A tyrosine sits on a helix beside an exposed strand edge in our target, a BolA-like family protein from Candidatus Endolissoclinum faulkneri. The binder is a 92-residue minibinder. Every structure and binding outcome below comes from computation, with nothing measured at the bench.

Target: MTIAETIQIKLQKAFAPSMMEITDESDMHIGHAGKRSESETHFRIIIVSPIFDKLSRVQRYRMVHNVIANELENAVHAVSMMLCSPNEFWKKN

Starting binder: PPLRSISGYEEDGELRIRPDVRESEIMYYAVALAELADVGELKIDRDAPLGLEVYLSEDDLAKLRGRAPGLSLADIAARVEARAQAYIEEDQ

The predicted pose of the binder on its target:
Amino acid sequence: MTIAETIQIKLQKAFAPSMMEITDESDMHIGHAGKRSESETHFRIIIVSPIFDKLSRVQRYRMVHNVIANELENAVHAVSMMLCSPNEFWKKN
Amino acid sequence: PPLRSISGYEEDGELRIRPDVRESEIMYYAVALAELADVGELKIDRDAPLGLEVYLSEDDLAKLRGRAPGLSLADIAARVEARAQAYIEEDQ
């Protein structure tokens, strides 16, 4: 099971998101056999969940970090996280 | 307040700030930077050569500069430091 699949399963179970996107951005450097960071080192994570309603950005990040601590600690080099309630997400559109 | 000063630097159009803090504290700096820039994404680089960094994309730095054209990278870093330290103190 890939790191992305593991993250997806854990986050789906924890937050029951109305929308979630997990993108392996390591591909921005992949194009040829000489690249050393070929996959699963750079992730962009977007989670829209009602669980985030009324939580501060710090609280939201802390919850997500706790759920996927092993993956962040052992494999992920860089992460971008957008953690929204449904109301916030639709207001931005 | 302490005179600890951190500097931001620009690389390939991105703003990067290295606060020289542990994993448990970097998130406060990521939140503070995202708040200052009025962006929804928290960006952390865990594998930067000199330690953990928080950063803004090229587009987000450009937008921040458009809203605050007189704000230097040193000013940005100082504001991020102050806000992150306030968060750390609130959690103690």

That tyrosine is the target's Tyr61, flanked by Arg57, Val58, Arg62 and His65. The starting binder lays its first helix against these residues and pairs its third strand with the target's Val79 and Met81. Each design makes one or more swaps in the binder and is compared with the baseline, the best design so far.

## Design 1: I44M

The binder's Ile44, on the paired strand, rests against target Tyr61 and shares backbone hydrogen bonding with Val79. Is I44M predicted to help, hurt or be neutral?

Result: Neutral, so the baseline stays. Methionine keeps both interactions and also packs against target Val79, while binder Glu23 loses its hydrogen bond to target His65 and sits near the like-charged Glu73. The gains and losses may cancel.

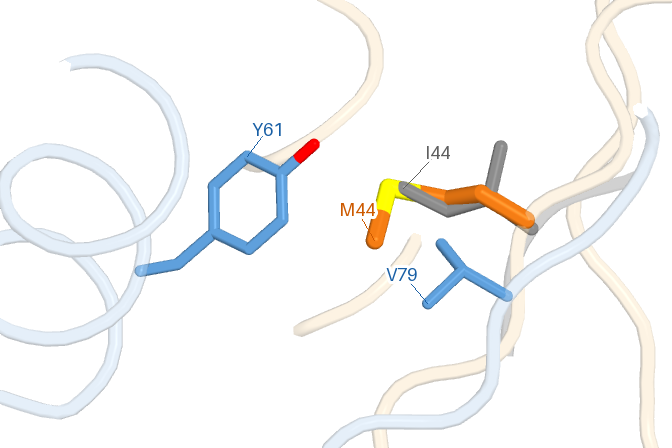
I44M beside target Tyr61 and Val79, with the old side chain gray, the new one orange and target residues blue. The close-ups each come from a single predicted structure, whose polar contacts are dashed; the description keeps to bonds found in a majority of the models.

## Design 2: M27V, V31I, K43H

On the binder's first helix, Met27 touches target Val58, Tyr61 and Arg62, and Val31 touches Arg57 and Val58. On its strand, Lys43 hydrogen-bonds to target Ser80. Before ordering M27V, V31I and K43H together, should you expect better or worse binding?

Result: Neither; predicted binding is about the same, and the swaps are dropped. The shorter Val27 reaches only target Tyr61, while Ile31 and His43 keep their predecessors' partners.

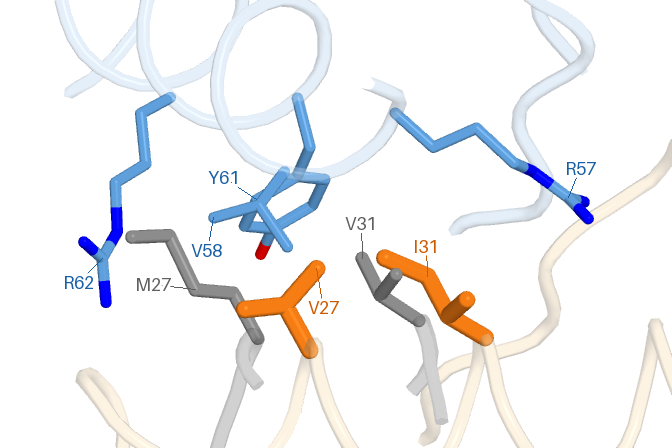
M27V and V31I beside target Arg57, Val58, Tyr61 and Arg62.

## Design 3: D91I

Asp91, on the binder's third helix, forms a salt bridge with target Arg62. In the model, does D91I tighten or loosen the complex?

Result: It loosens the modelled complex and is dropped. Isoleucine lies against Arg62 but cannot complement its charge, which is the likely cost. Hydrogen bonds to target His65 and Ser80 also disappear.

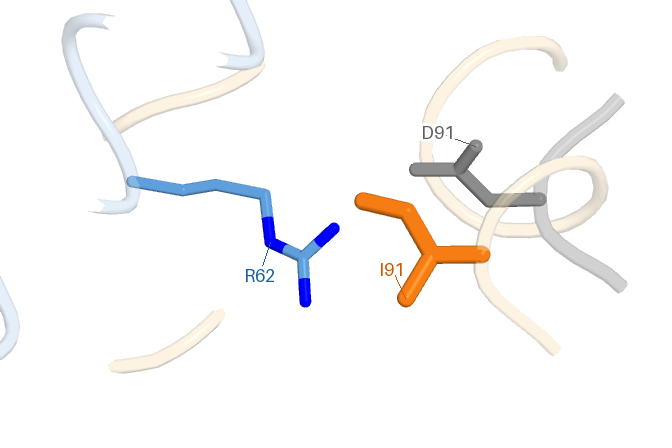
D91I beside target Arg62.

## Design 4: K43R

The binder's Lys43 lies against target Ser80 and hydrogen-bonds to it. After K43R, is the binder expected to attach better?

Result: No, about as before in the prediction, so lysine stays. Arginine makes the same contacts, suggesting that either hydrogen-bond donor can serve this serine.

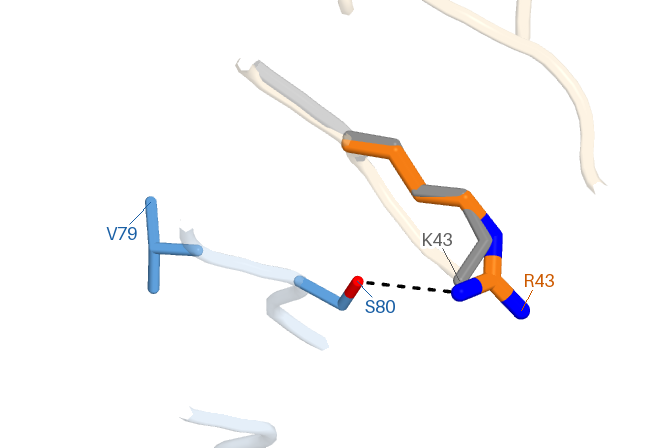
K43R beside target Val79 and Ser80.

## Design 5: L42I, K43H

The binder's Leu42 touches target Tyr61 and pairs with the Met81 backbone, next to the contact between binder Lys43 and target Ser80. Is the L42I, K43H variant predicted to bind less well than the baseline?

Result: No, it is predicted to bind better and becomes the baseline. Ile42 adds packing against target Met81, and His43 keeps the Ser80 hydrogen bond. Target Tyr61 gains contacts with binder Val31 and Gly40 but loses Ile44, and binder Glu23 lets go of target His65. Isoleucine's branched side chain suits strands and may seat this one better, though the two swaps share the credit.

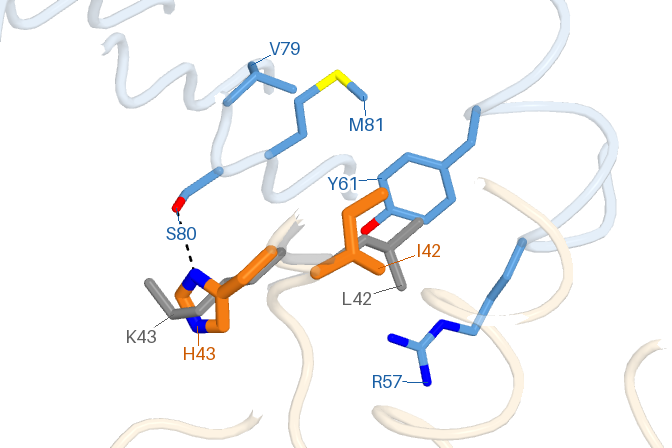
L42I and K43H beside target Tyr61, Ser80 and Met81.

## Design 6: E41D

Glu41, in the loop just before the binder's paired strand, forms a salt bridge with target Arg44 and packs against Arg44, Ser80 and Met82. Is E41D a predicted upgrade?

Result: No, a large predicted downgrade, and it is discarded. Aspartate keeps the salt bridge and the Met82 contact but loses the packing on Arg44 and Ser80. Charge alone seems insufficient: glutamate's extra carbon probably lets it lie along the target's surface.

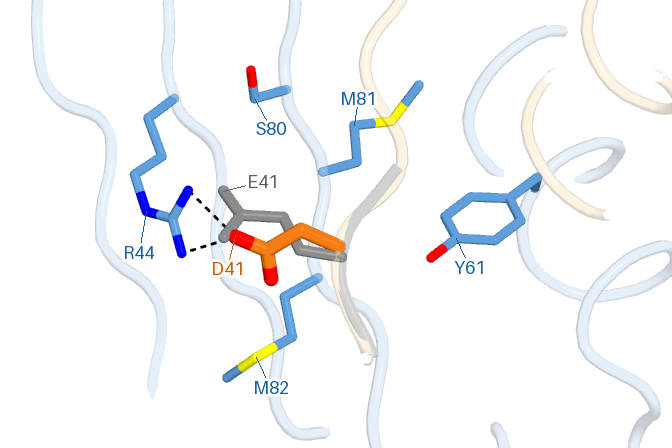
E41D beside target Arg44, Ser80 and Met82.

## Design 7: E23L

Glu23, on the binder's first helix, now sits close to another negative charge, target Glu73. How does E23L rate in the model: helpful, harmful or neutral?

Result: It helps predicted binding and joins the baseline. Leucine packs against Glu73, probably relieving repulsion while adding nonpolar contact. Binder Asp45 also picks up target Ala78, although binder Arg46 loses its contacts with Glu73.

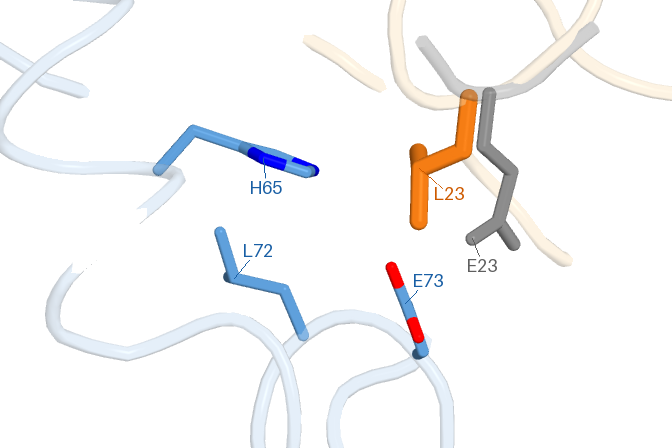
E23L beside target His65, Leu72 and Glu73.

## Design 8: M27G, D47F, Y87R

The binder's Met27 touches target Tyr61 and Arg62. Its loop residue Asp47 packs and hydrogen-bonds with target His77, and its third-helix Tyr87 touches target Val58. Would an order of M27G, D47F and Y87R be expected to bind better or worse?

Result: Better; predicted binding improves, and all three carry forward. Phe47 packs against His77 without the hydrogen bonds, Gly27 only grazes the target, and Arg87 makes no lasting contact. Binder Val31 and Gly40 shift from target Tyr61 to Arg57, and binder Ile44 regains Tyr61. Ring-against-ring packing or extra room for the helix could help, but no swap is tested alone.

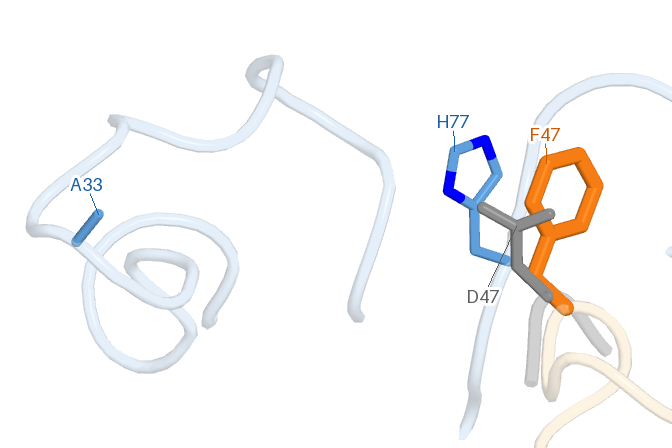
D47F beside target Ala33 and His77.

## Design 9: G8A, G27V, R87Y

The binder's Gly8, in a loop, and Arg87 have no stable target partners, while Gly27 brushes target Val58 and Tyr61. Do G8A, G27V and R87Y tighten or loosen the modelled complex?

Result: They loosen it in the model, so the baseline stands. Ala8 remains free of the target, Val27 meets Tyr61 and Tyr87 returns to Val58. Target Tyr61 again trades binder Ile44 for Val31 and Gly40. This partly reverses the previous rearrangement, hinting that bulk at binder position 27 or 87 seats the interface less well.

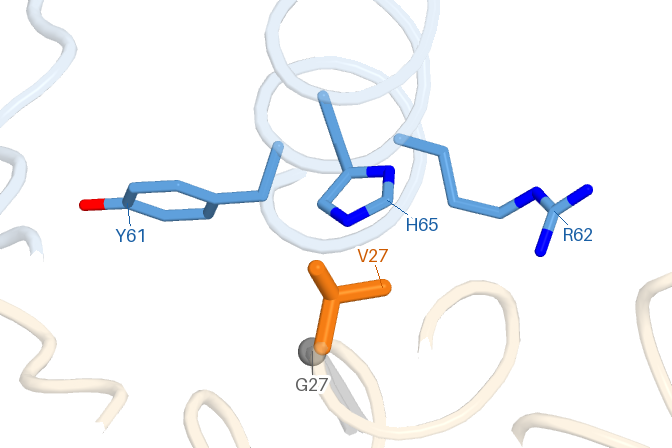
G27V beside target Tyr61, Arg62 and His65.

## Design 10: E35L, V39A, E41D

The binder's helical Glu35 skims target Arg57, and the backbone of its loop residue Val39 hydrogen-bonds to that arginine. Binder Glu41 holds target Arg44 and Ser80. With E35L, V39A and E41D, does the model show better attachment?

Result: No, predicted attachment is far weaker, and the swaps are dropped. The model finds no reliable placement, so there are no new contacts to read. E41D was costly alone and may explain much of the loss.

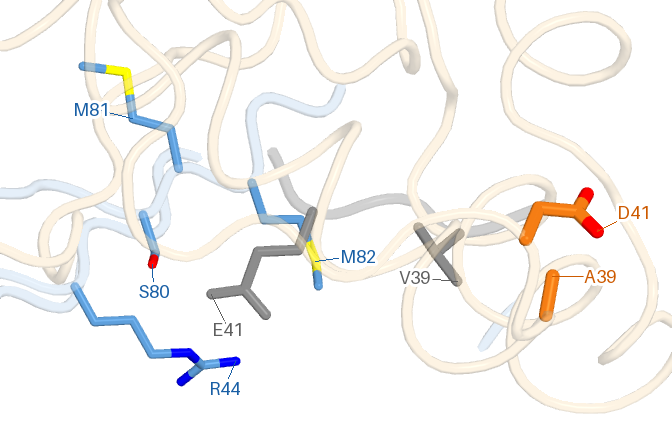
E41D and V39A overlaid on the earlier design's pose, with target Arg44, Ser80 and Met82.

## Design 11: I44M

In the current baseline, binder Ile44 again touches target Tyr61 and pairs with the Val79 backbone. Is I44M expected to bind less well in this setting?

Result: Yes, far less well in the prediction, so isoleucine stays. Methionine adds Val79 packing as before, and binder Asp91 regains its salt bridge with target Arg62. These contacts don't explain the drop, but the same swap can evidently fare differently once the rest of the binder changes.

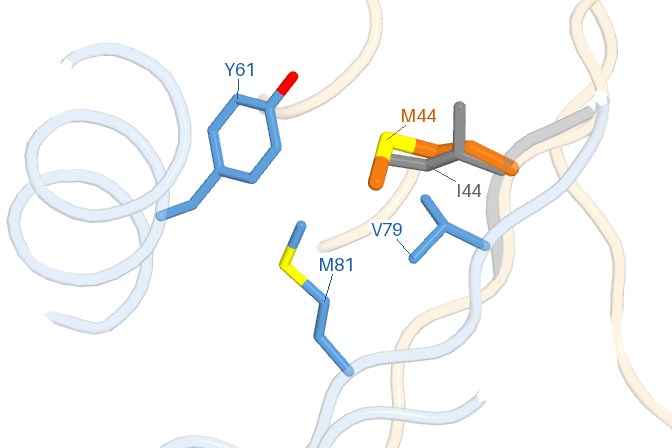
I44M beside target Tyr61, Val79 and Met81.

## Design 12: L23E, E41L, R46E

The binder's Leu23 now nestles against target His65, Leu72 and Glu73, and Glu41 bridges to target Arg44. Its loop residue Arg46 hydrogen-bonds to the target backbone at Leu72, Glu73, Val76 and His77. Are L23E, E41L and R46E a predicted upgrade?

Result: No, a steep predicted downgrade, with no trustworthy pose, and none is kept. Leucine cannot form a salt bridge, glutamate's side chain cannot donate hydrogen bonds to backbone carbonyls, and two acids would approach target Glu73. Any of these could contribute.

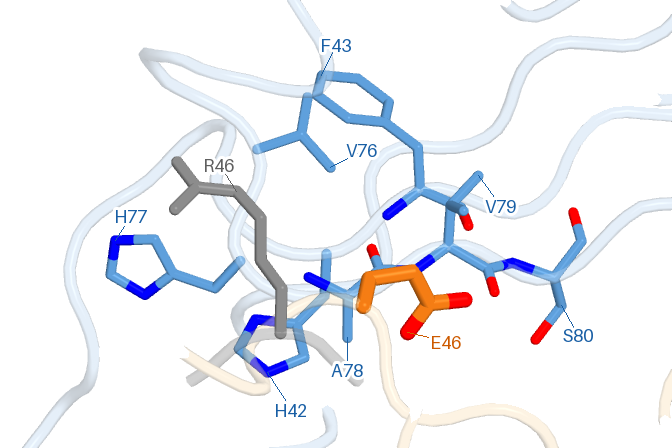
R46E overlaid on the earlier design's pose, with target Val76, His77 and Ala78.

## Design 13: I42Q, R46F

The binder's Ile42 packs against target Tyr61 and Met81, while Arg46 engages the target backbone from Leu72 to His77. Do I42Q and R46F help, hurt or leave predicted binding alone?

Result: They hurt it badly in the model and are dropped. The binder shifts, leaving Gln42 just grazing target Arg57 and Phe46 loosely near Tyr61 and the target's strand. A polar group in a nonpolar spot and the loss of arginine's hydrogen bonds are both plausible causes.

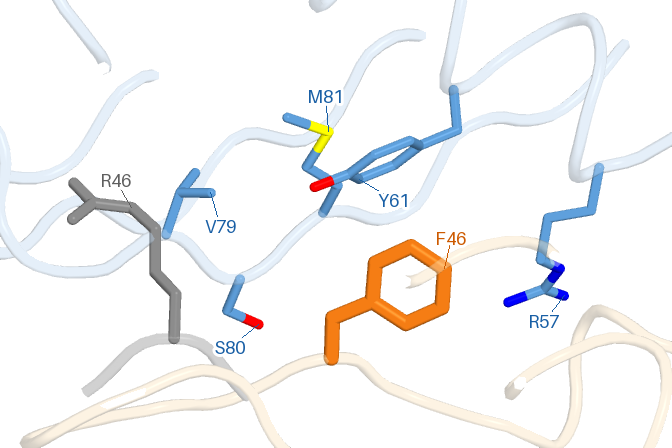
R46F, with the old binder overlaid on the new pose, near target Tyr61, Val79, Ser80 and Met81.

## Design 14: L23D, V31I, H43K

The binder's Leu23 contacts target His65, Leu72 and Glu73, Val31 contacts Arg57 and Val58, and His43 hydrogen-bonds to Ser80. If you ordered L23D, V31I and H43K, would you expect better or worse binding?

Result: Much worse predicted binding, so the baseline holds. Asp23 puts a negative charge back near target Glu73, Ile31 keeps the same partners, and Lys43 touches Ser80 without a hydrogen bond. Renewed repulsion is the leading suspect, given the gain from E23L, but it is not isolated here.

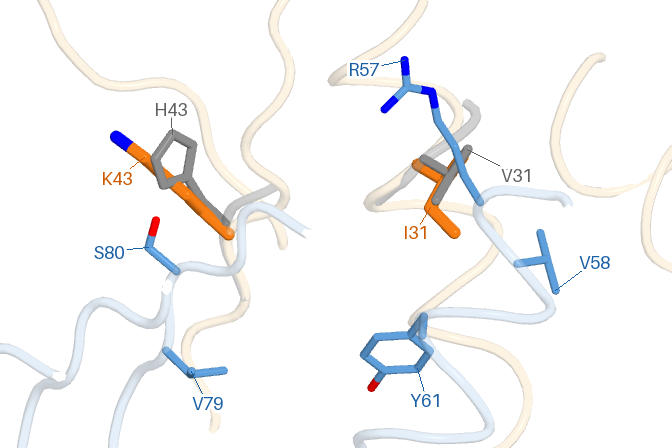
V31I and H43K beside target Arg57, Val58 and Ser80.

## Design 15: D91A

The binder's Asp91 now makes only marginal contact with target Arg62. Does D91A tighten or loosen the computed complex?

Result: It loosens the computed complex, and aspartate stays. Alanine has no consistent target contact. Together with D91I, this suggests that a negative charge near Arg62 helps even without a firm salt bridge.

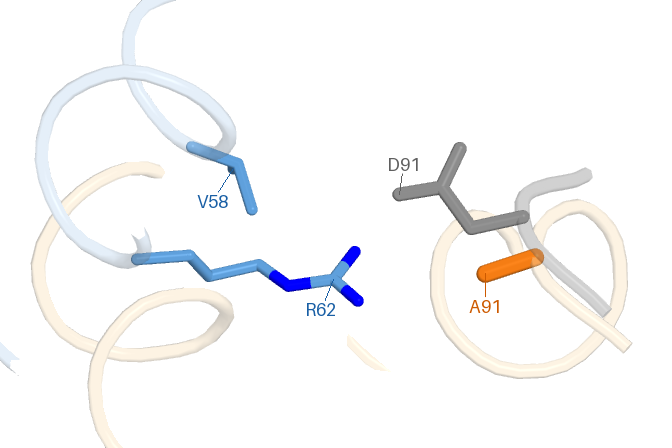
D91A near target Val58 and Arg62.

## Design 16: I26L, V39S

Ile26, on the binder's first helix, rests on target Tyr61, and the backbone of binder Val39 hydrogen-bonds to target Arg57. After I26L and V39S, is the binder predicted to attach better?

Result: No, predicted attachment is far poorer, with no dependable pose, and both are discarded. Leucine may fit the tyrosine differently, or serine may unsettle the loop. Both designs that replace Val39 lose their pose, but each carries other swaps.

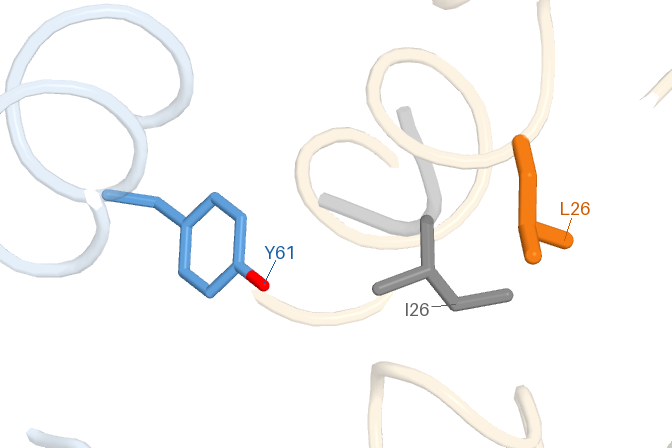
I26L overlaid on the earlier design's pose, with target Tyr61.

## What this target wants

The best design overall is Design 8, carrying E23L, M27G, L42I, K43H, D47F and Y87R. Its modelled interface is confident, and it is predicted to bind far better than the start.

Final binder: PPLRSISGYEEDGELRIRPDVRLSEIGYYAVALAELADVGEIHIDRFAPLGLEVYLSEDDLAKLRGRAPGLSLADIAARVEARAQARIEEDQ

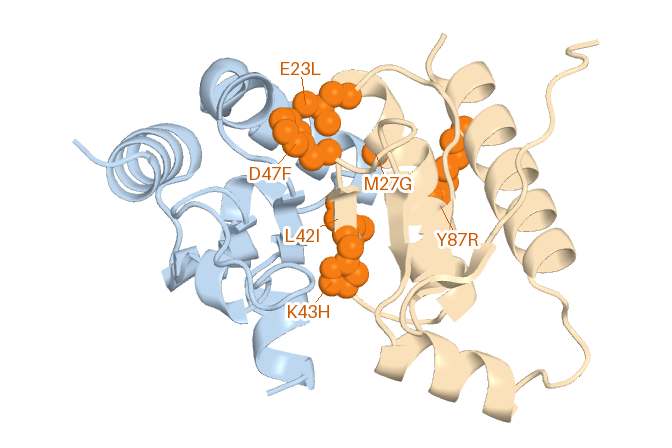
The final complex, with the target pale blue, the binder pale orange and side chains that differ from the start as orange spheres.

The predictions favor a binder strand paired with target Val79 and Met81, with branched nonpolar side chains around target Tyr61, supplied here by binder Ile26, Ile42 and Ile44. Binder position 43 accepts several hydrogen-bond donors facing target Ser80.

At one end of that strand, they favor binder Glu41 reaching target Arg44, with the preceding loop's backbone bonded to target Arg57. At the other, the best design uses binder Arg46 to hold the target backbone and Phe47 to meet target His77, though neither is tested alone. The same caution applies to the binder's Gly27 and Arg87. Leucine is favored at binder position 23, beside target Leu72 and Glu73, and aspartate at 91, near target Arg62.

The predictions argue against acids near target Glu73, shortening binder Glu41 and removing the charge of binder Asp91. They also warn against trusting a swap because it adds a contact: methionine at binder position 44 gains one both times, yet is neutral in one setting and far worse in the other.